# Fitting a nanobody to a Skp1-related protein

The surface this nanobody covers is a patch of helices and loops on a Skp1-related protein from Spirurina, where acidic and polar side chains mix with nonpolar ones. Every structure and binding outcome here is a computed prediction, not a measurement.

The target: MSETEVTQSDKRSINLLTIDGVKIRVDMDVISQSKTIRNMLTDLLIDQVDDSQPAFDLPIQLPASTMKKVLEWCEHQVHLEPNMIDSEEQKSWKNSFLNLPDCNQLFELVQAANYLDVGDLLSAGCKTIAALIKGKSVEELREFFHIENDFTPEEEARVREENAWCEM

The starting nanobody: QVKLQESGGGLVQPGGSLRLSCASSVPILEFNTMGWYRQAPGKQRELVAGITIRDRISYADSVKGRFTISRDDAKNTVFLQMNSLTTEDTAVYYCNARPAGGDPDDAYWGQGTQVTVSS

Co-folded model of the target and the binder:
């Protein structure tokens, strides 16, 4: 291999420092899926830092588990070939990715996508929630949210009232 | 607002060549994917060629081997070199860009440039 090394100037990374203290190294093109992070980097002039400097630590107001899930989506999207964008394989991957065992995990992911302004993840997440709720009875929603047997009759009635759109 | 400006279209004889350019008003590194679509009269718009931020390239089967997509990040421009043109390539060619992290409905489109292959 030649020792005339091509500089890493076209391949940059940063560190995301999560609220639980985990440091996650990520390529700039992956994290550029987040408009919020792009704006942070621009405001701090970090997108102007050359490759000879250590990767910057950017504090992120998310736990590592949630941030890693967002990054999984972003990494997939960066590697997506143009002819696959509207493919059935992409639709299946999105459905599988968003098929989380606990609706609270899905809500957290959607909230994180909103905070980070990852628009395609936010849109897909909201559509997934809407589709999962639209076809369900209140009893089915209780199982979906894992709230059966944890709610008193009074709490069940309140959930029904707060989710009136679920009975439409 | 992001603007995409196509150029390089025109009238050409069968077997001829054209090079389309799409200049972006913002750095093209802000897009996950840029590419070219075309629409012939009475037909649906179809993907011709696309290139990602990671330089992954796709071509429609009908143009593979004849067309080459490339990008120049310094000029904020994507190119489509079209060789060995046939009358089947006659269409309006549109530049498309999909923003990083953007909703699929947020794709940007140019106004289109006419390519006509006729003797």
């Amino acid at each position: 291999m030649s020792e005339t090394e091509v500089t890493q100037s076209d391949k940059r990374s940063i560190n995301l420092l999560t609220i639980d203290g985990v440091k996650i190294r990520v390529d700039m093109d992956v994290i550029s899926q987040s408009k919020t992070i792009r704006n942070m980097l621009t405001d701090l002039l970090i997108d102007q830092v050359d490759d000879s400097q250590p990767a910057f630590d950017l504090p992120i107001q998310l736990p590592a588990s949630t941030m890693k899930k967002v990054l999984e989506w972003c990494e997939h999207q960066v590697h997506l070939e143009p002819n696959m964008i509207d493919s059935e394989e992409q639709k299946s991957w999105k459905n599988s990715f968003l098929n989380l065992p606990d609706c609270n995990q899905l809500f957290e992911l959607v909230q994180a996508a909103n905070y980070l302004d990852v628009g395609d993840l936010l849109s897909a997440g909201c559509k997934t929630i809407a589709a999962l709720i639209k076809g369900k009875s209140v009893e089915e929603l209780r199982e979906f949210f894992h709230i059966e047997n944890d709610f008193t009759p009074e709490e069940e009635a309140r959930v029904r009232e707060e989710n009136a759109w679920c009975e439409m | 607002q992001v603007k995409l400006q196509e150029s390089g279209g025109g009238l050409v004889q069968p077997g001829g060549s054209l090079r389309l350019s799409c200049a972006s008003s913002v750095p093209i590194l802000e897009f996950n994917t840029m590419g070219w679509y075309r629409q012939a009269p009475g037909k649906q718009r179809e993907l011709v060629a696309g290139i990602t931020i990671r330089d992954r390239i796709s071509y429609a089967d009908s143009v593979k081997g004849r067309f080459t997509i490339s990008r120049d990040d310094a000029k904020n421009t994507v190119f489509l070199q079209m060789n060995s043109l046939t009358t089947e390539d006659t269409a309006v060619y549109y530049c498309n860009a999909r923003p990083a992290g953007g909703d699929p409905d947020d794709a940007y489109w140019g106004q289109g440039t006419q390519v006509t292959v006729s003797s």

Numbering is sequential along each chain, with no antibody scheme. At the start, the binder's CDR1 loop meets target Q33, P82 and I85, CDR2 reaches from target D27 and D29 across to N83, and CDR3 lies near target Q33, G119 and D120. Each mutant is compared with the parent, the best design so far.

## L29S

How does L29S alter the way the binder recognises the target? Predicted recognition is about the same. Neither leucine nor serine at this CDR1 position keeps in touch with the target, so there is probably little to lose. The parent stays.

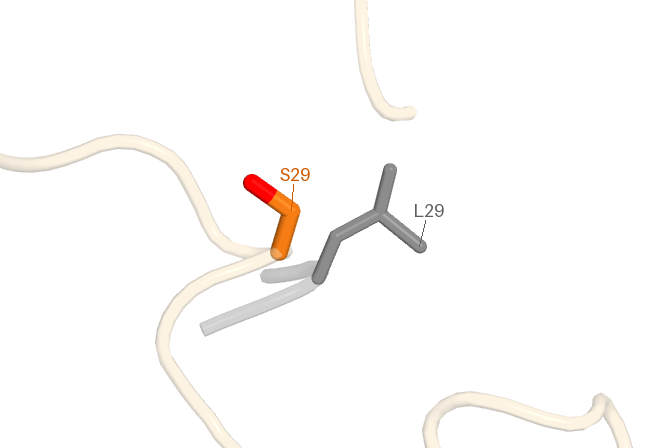
L29S, with the old side chain gray and the new one orange; target residues, blue in the close-ups, are too distant to appear here. Only one of the repeated predictions is pictured each time, with dashes for its possible hydrogen bonds; the description keeps to bonds found in a majority of the models.

## G101D

Is G101D a gain, a loss or a wash? A large predicted loss. In CDR3, the backbone of G101 hydrogen-bonds to target Q33 and to the backbones of target G119 and D120. Aspartate may crowd this close approach and repel D120, but the mutant cannot be placed reliably on the target, so its contacts are unknown. Glycine stays.

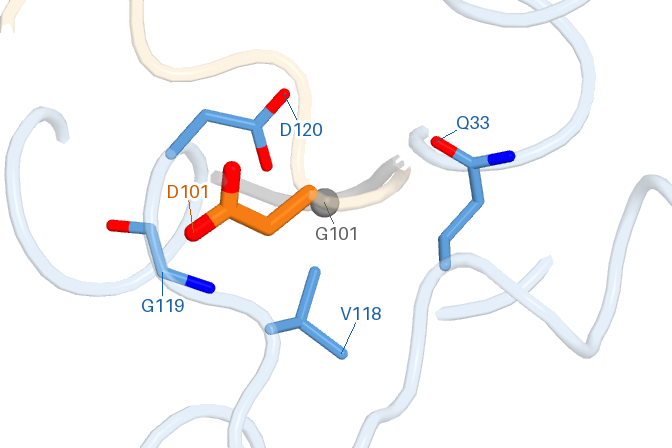
G101D laid onto the parent's pose, with target Q33, V118, G119 and D120.

## R56H/G101K

What would you expect from R56H/G101K? Expect far weaker binding. In the parent's CDR2, R56 rests against target H79 and hydrogen-bonds to its backbone, while this mutant again has no dependable placement. Opposite charges have now fared badly at binder position 101, which suggests a problem of space or backbone shape, although R56H may share the blame. Neither edit is kept.

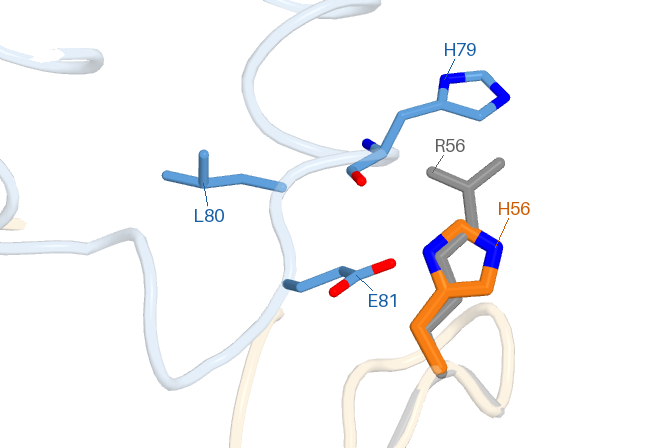
R56H laid onto the parent's pose, with target H79, L80 and E81.

## N32L/D103G

Is N32L/D103G good or bad news for binding? Good news: predicted binding rises sharply. In CDR1, N32 hydrogen-bonds to target Q33, whereas leucine packs against it. In CDR3, D103 gives up a hydrogen bond to target S123, and the glycine only grazes target D120. Binder G101 also loses its bond to target Q33.

Nonpolar packing may repay those lost bonds, and removing an acid near D120 may ease repulsion. This mutant cannot separate the two effects. Both edits go into the new parent.

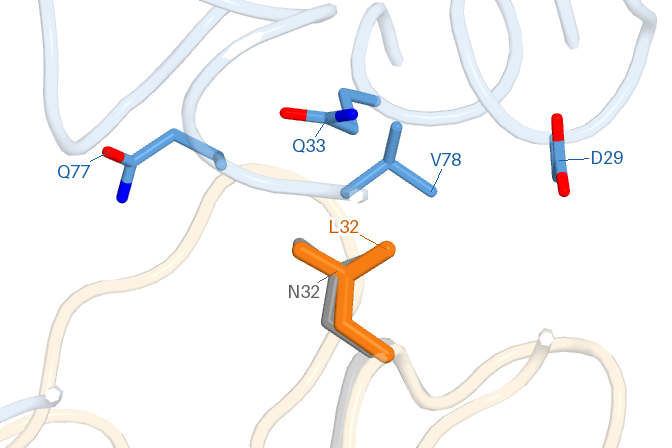
N32L, with target D29, Q33, Q77 and V78.

## I57M

What does I57M do to the strength of the complex? It weakens the modelled complex. I57 in CDR2 only brushes target P82, and methionine makes no lasting contact. Elsewhere, binder T33 comes off P82, and binder S58 loses its packing and hydrogen bond with target N83. The branched isoleucine may help by holding its neighbours in position, and it stays.

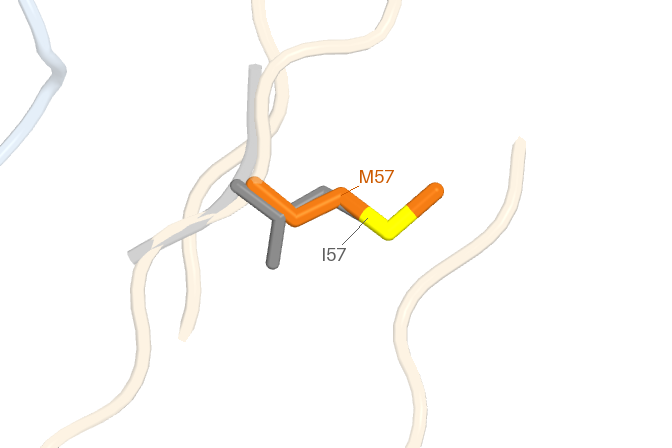
I57M, with no target residue near enough to draw.

## L32H

Is binding diminished or enhanced in the L32H mutant? It is predicted to be diminished. Histidine exchanges leucine's packing on target Q33 for contact with target V78 and a hydrogen bond to the backbone of target Q77. Other bonds appear too, including a salt bridge from binder R98 to target D86.

These gains do not explain the decline, though partly burying a polar ring may cost more than it returns. The parent keeps leucine.

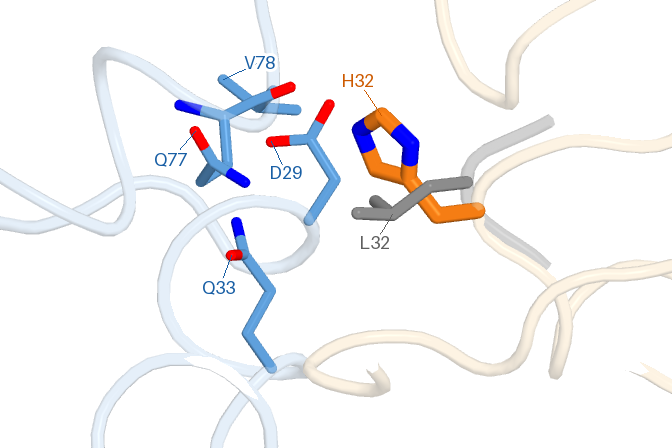
L32H, with target D29, Q33, Q77 and V78.

## A100L

How does A100L change recognition of the target? Predicted recognition improves. Alanine in CDR3 touches target Q33, while leucine covers both S32 and Q33 and its backbone hydrogen-bonds to target R38. The longer side chain plausibly fills space along the helix.

The rest of the interface adjusts. Binder L32 moves from target Q33 to V78, binder S58 gains a bond to the backbone of target N83, binder T33 leaves target P82, and binder R98 trades packing on target I85 for a salt bridge with D86. This mutant becomes the parent.

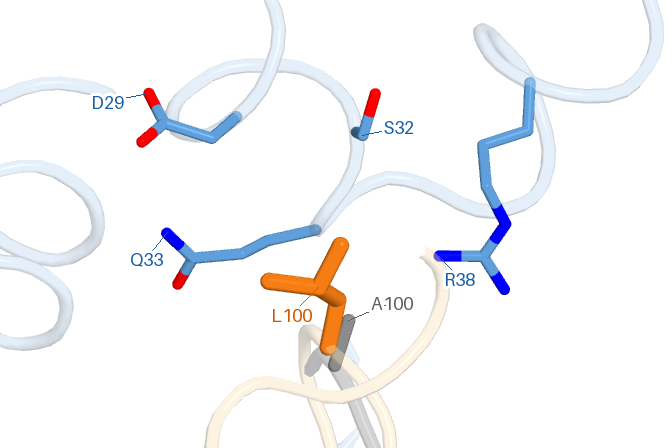
A100L, with target D29, S32, Q33 and R38.

## L32N

A quick check on L32N: gain, loss or wash? A large loss in computed binding. The parent's leucine sits against target Q77 and V78, which the restored asparagine scarcely reaches. Binder L100 also loses its bond to target R38.

Position 32 is edited alone here, so leucine matters in this parent whatever D103G contributes. With histidine also worse, the likely preference is for a nonpolar side chain beside V78. Leucine stays.

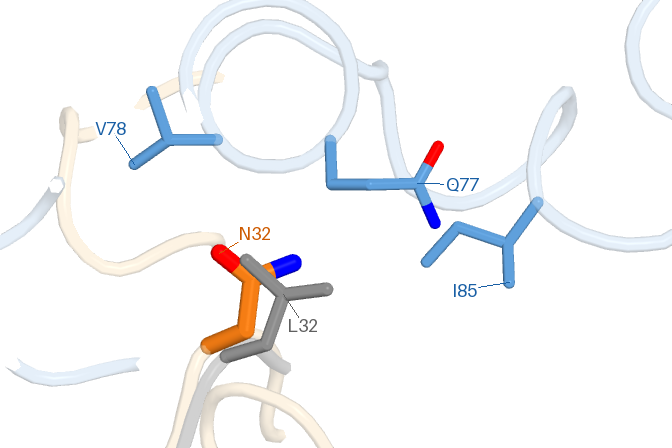
L32N, with target Q77, V78 and I85.

## E30S/I53V

What should we expect if E30S/I53V is applied? Expect roughly unchanged binding. Position 30 in CDR1 has no stable target contact as glutamate or serine, and in CDR2 valine leans on target D29 just as isoleucine does. Neither edit is carried forward.

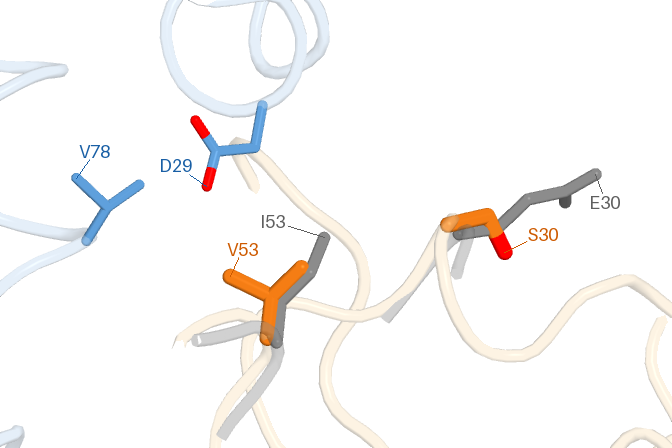
I53V and E30S, with target D29 and V78.

## I53V

What sort of news is I53V on its own? Neutral news, by prediction. Contact with target D29 survives the shorter side chain, so isoleucine's extra carbon seems dispensable. This also argues against a gain and a loss cancelling in the previous mutant. The parent is unchanged.

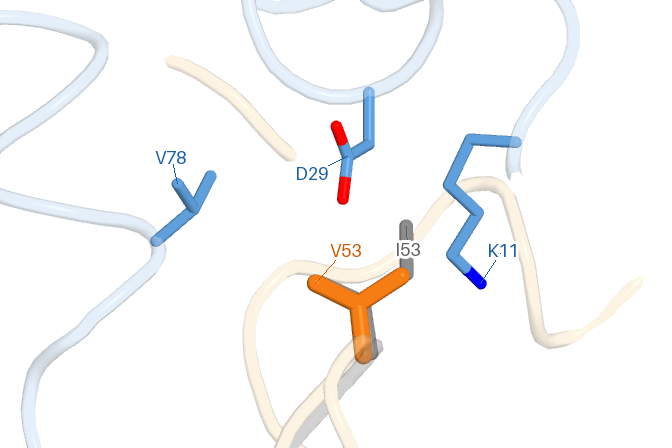
I53V, with target K11, D29 and V78.

## G50H

What happens to the strength of the complex with G50H? It is predicted to fall. Glycine in CDR2 just skims target P82, whereas histidine presses against it, as binder R56 now does too. Meanwhile, binder S58 loses its packing and hydrogen bonds with target N83.

The ring may wedge this part of the interface apart. As with I57M, a poorer outcome accompanies the separation of S58 from N83. The edit is dropped.

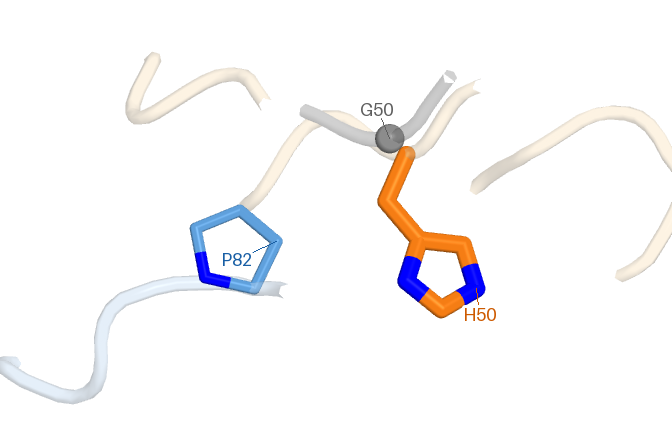
G50H, with target P82.

## G50S/L100F

Is binding diminished or enhanced in G50S/L100F? Modelled binding is greatly diminished. Serine makes fuller contact with target P82, and phenylalanine lies against target Q33 and Q77, giving up leucine's hold on S32 and R38. The binder shifts: its L32 moves from target Q77 and V78 to I85, which its T33 leaves, and its E30 forms a salt bridge with target R38.

The aromatic ring may displace L32, but neither edit is tried alone, so the blame remains open. Both are dropped.

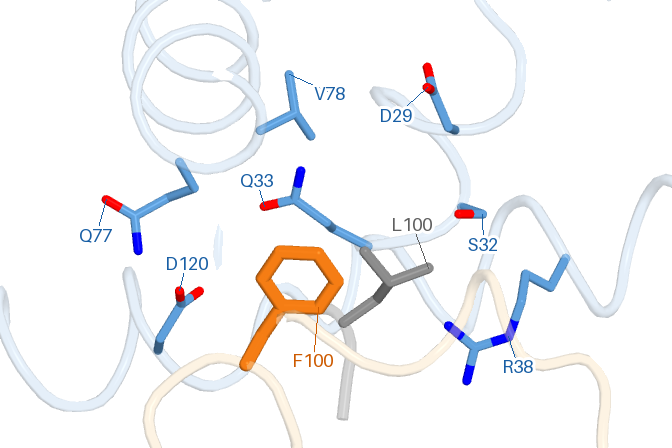
L100F, with target residues including S32, Q33, R38, Q77 and V78.

## E30S

How does E30S alone affect recognition? Predicted recognition is essentially unchanged. Neither side chain settles against the target. The backbone bond from binder L100 to target R38 disappears at no evident cost, which suggests that it contributes little. The parent stays.

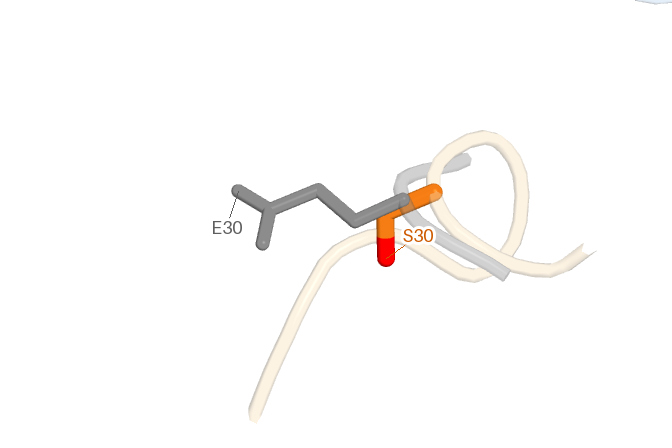
E30S, with no target residue near enough to draw.

## L29A

And L29A: gain, loss or wash? A predicted wash. Like leucine and serine, alanine here forms no persistent target contact, and the bond from binder L100 to target R38 again goes without apparent harm. The edit is not kept.

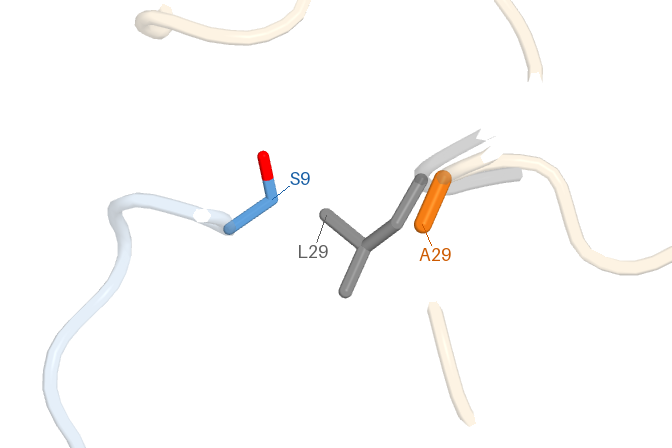
L29A, with target S9.

## A107D

What would you expect of A107D? Expect stronger binding. Neither alanine nor aspartate at this CDR3 position holds a contact with the target, and binder L100 loses its bond to target R38, so the contacts do not explain the gain. An effect on the shape of CDR3 is possible. This mutant becomes the parent.

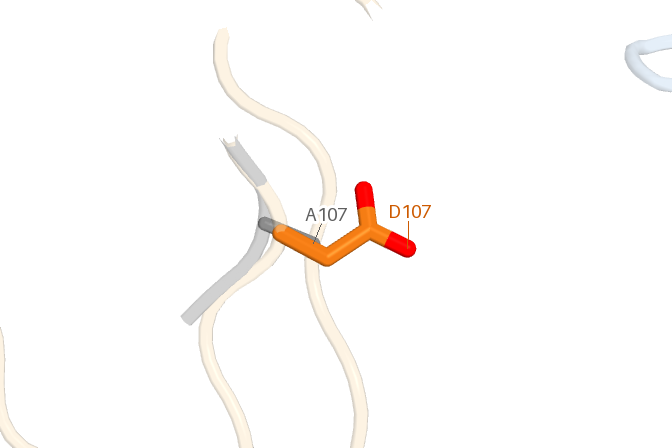
A107D, with no target residue near enough to draw.

## R54Y

Is R54Y good or bad news? Bad news: predicted binding suffers greatly. Despite lying near the like-charged target K11, R54 in CDR2 forms salt bridges with target D27 and D29, rests on V78 and hydrogen-bonds to H79. Tyrosine instead lies against target Q33, Q77 and V78 in a shifted pose, where binder L32 leaves Q77 and V78 and binder I53 leaves D29.

A neutral ring cannot replace the charge pairing, which probably anchors the binder. Arginine stays.

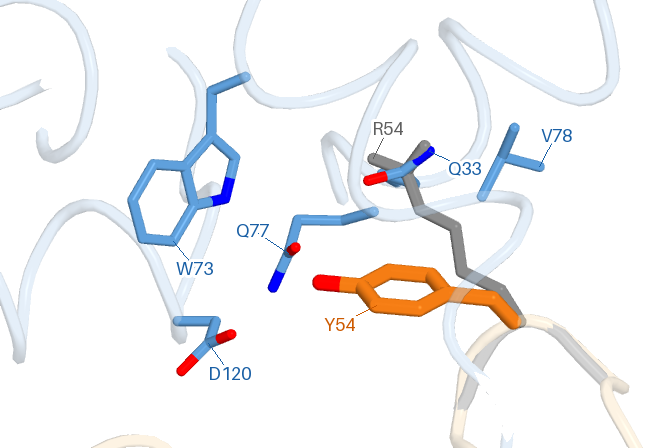
R54Y with the parent laid onto the new pose, showing target Q33, W73, Q77, V78 and D120.

## What this target wants

The best design carries N32L/A100L/D103G/A107D and is predicted, with a confidently modelled interface, to bind far better than the start.

Its sequence: QVKLQESGGGLVQPGGSLRLSCASSVPILEFLTMGWYRQAPGKQRELVAGITIRDRISYADSVKGRFTISRDDAKNTVFLQMNSLTTEDTAVYYCNARPLGGGPDDDYWGQGTQVTVSS

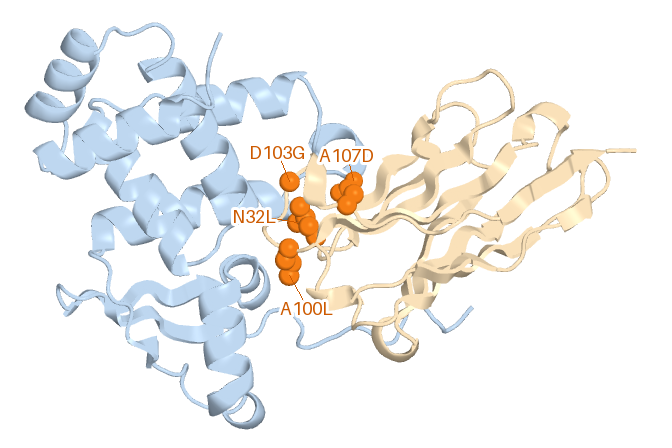
The final complex, with the target pale blue, the binder pale orange and the side chains that differ from the start as orange spheres.

The predictions favor a binder with arginine at 54, facing target D27 and D29, and glycine at 101, where its backbone can meet target G119 and D120. They favor leucine at 32 against target Q77 and V78, and leucine at 100 over target S32 and Q33, where packing seems to matter more than the bond to R38.

Around target P82 and N83, they favor keeping binder G50 and I57, apparently so that binder S58 can hydrogen-bond to N83. Binder D107 helps for unclear reasons, while G103 is never assessed alone. Binder positions 29 and 30 tolerate small side chains, and 53 accepts valine.

The edits to avoid, on these predictions, are polar residues at 32, charged side chains at 101, bulk at 50, methionine at 57, the pair G50S/L100F, and trading the charge at 54 for an aromatic ring.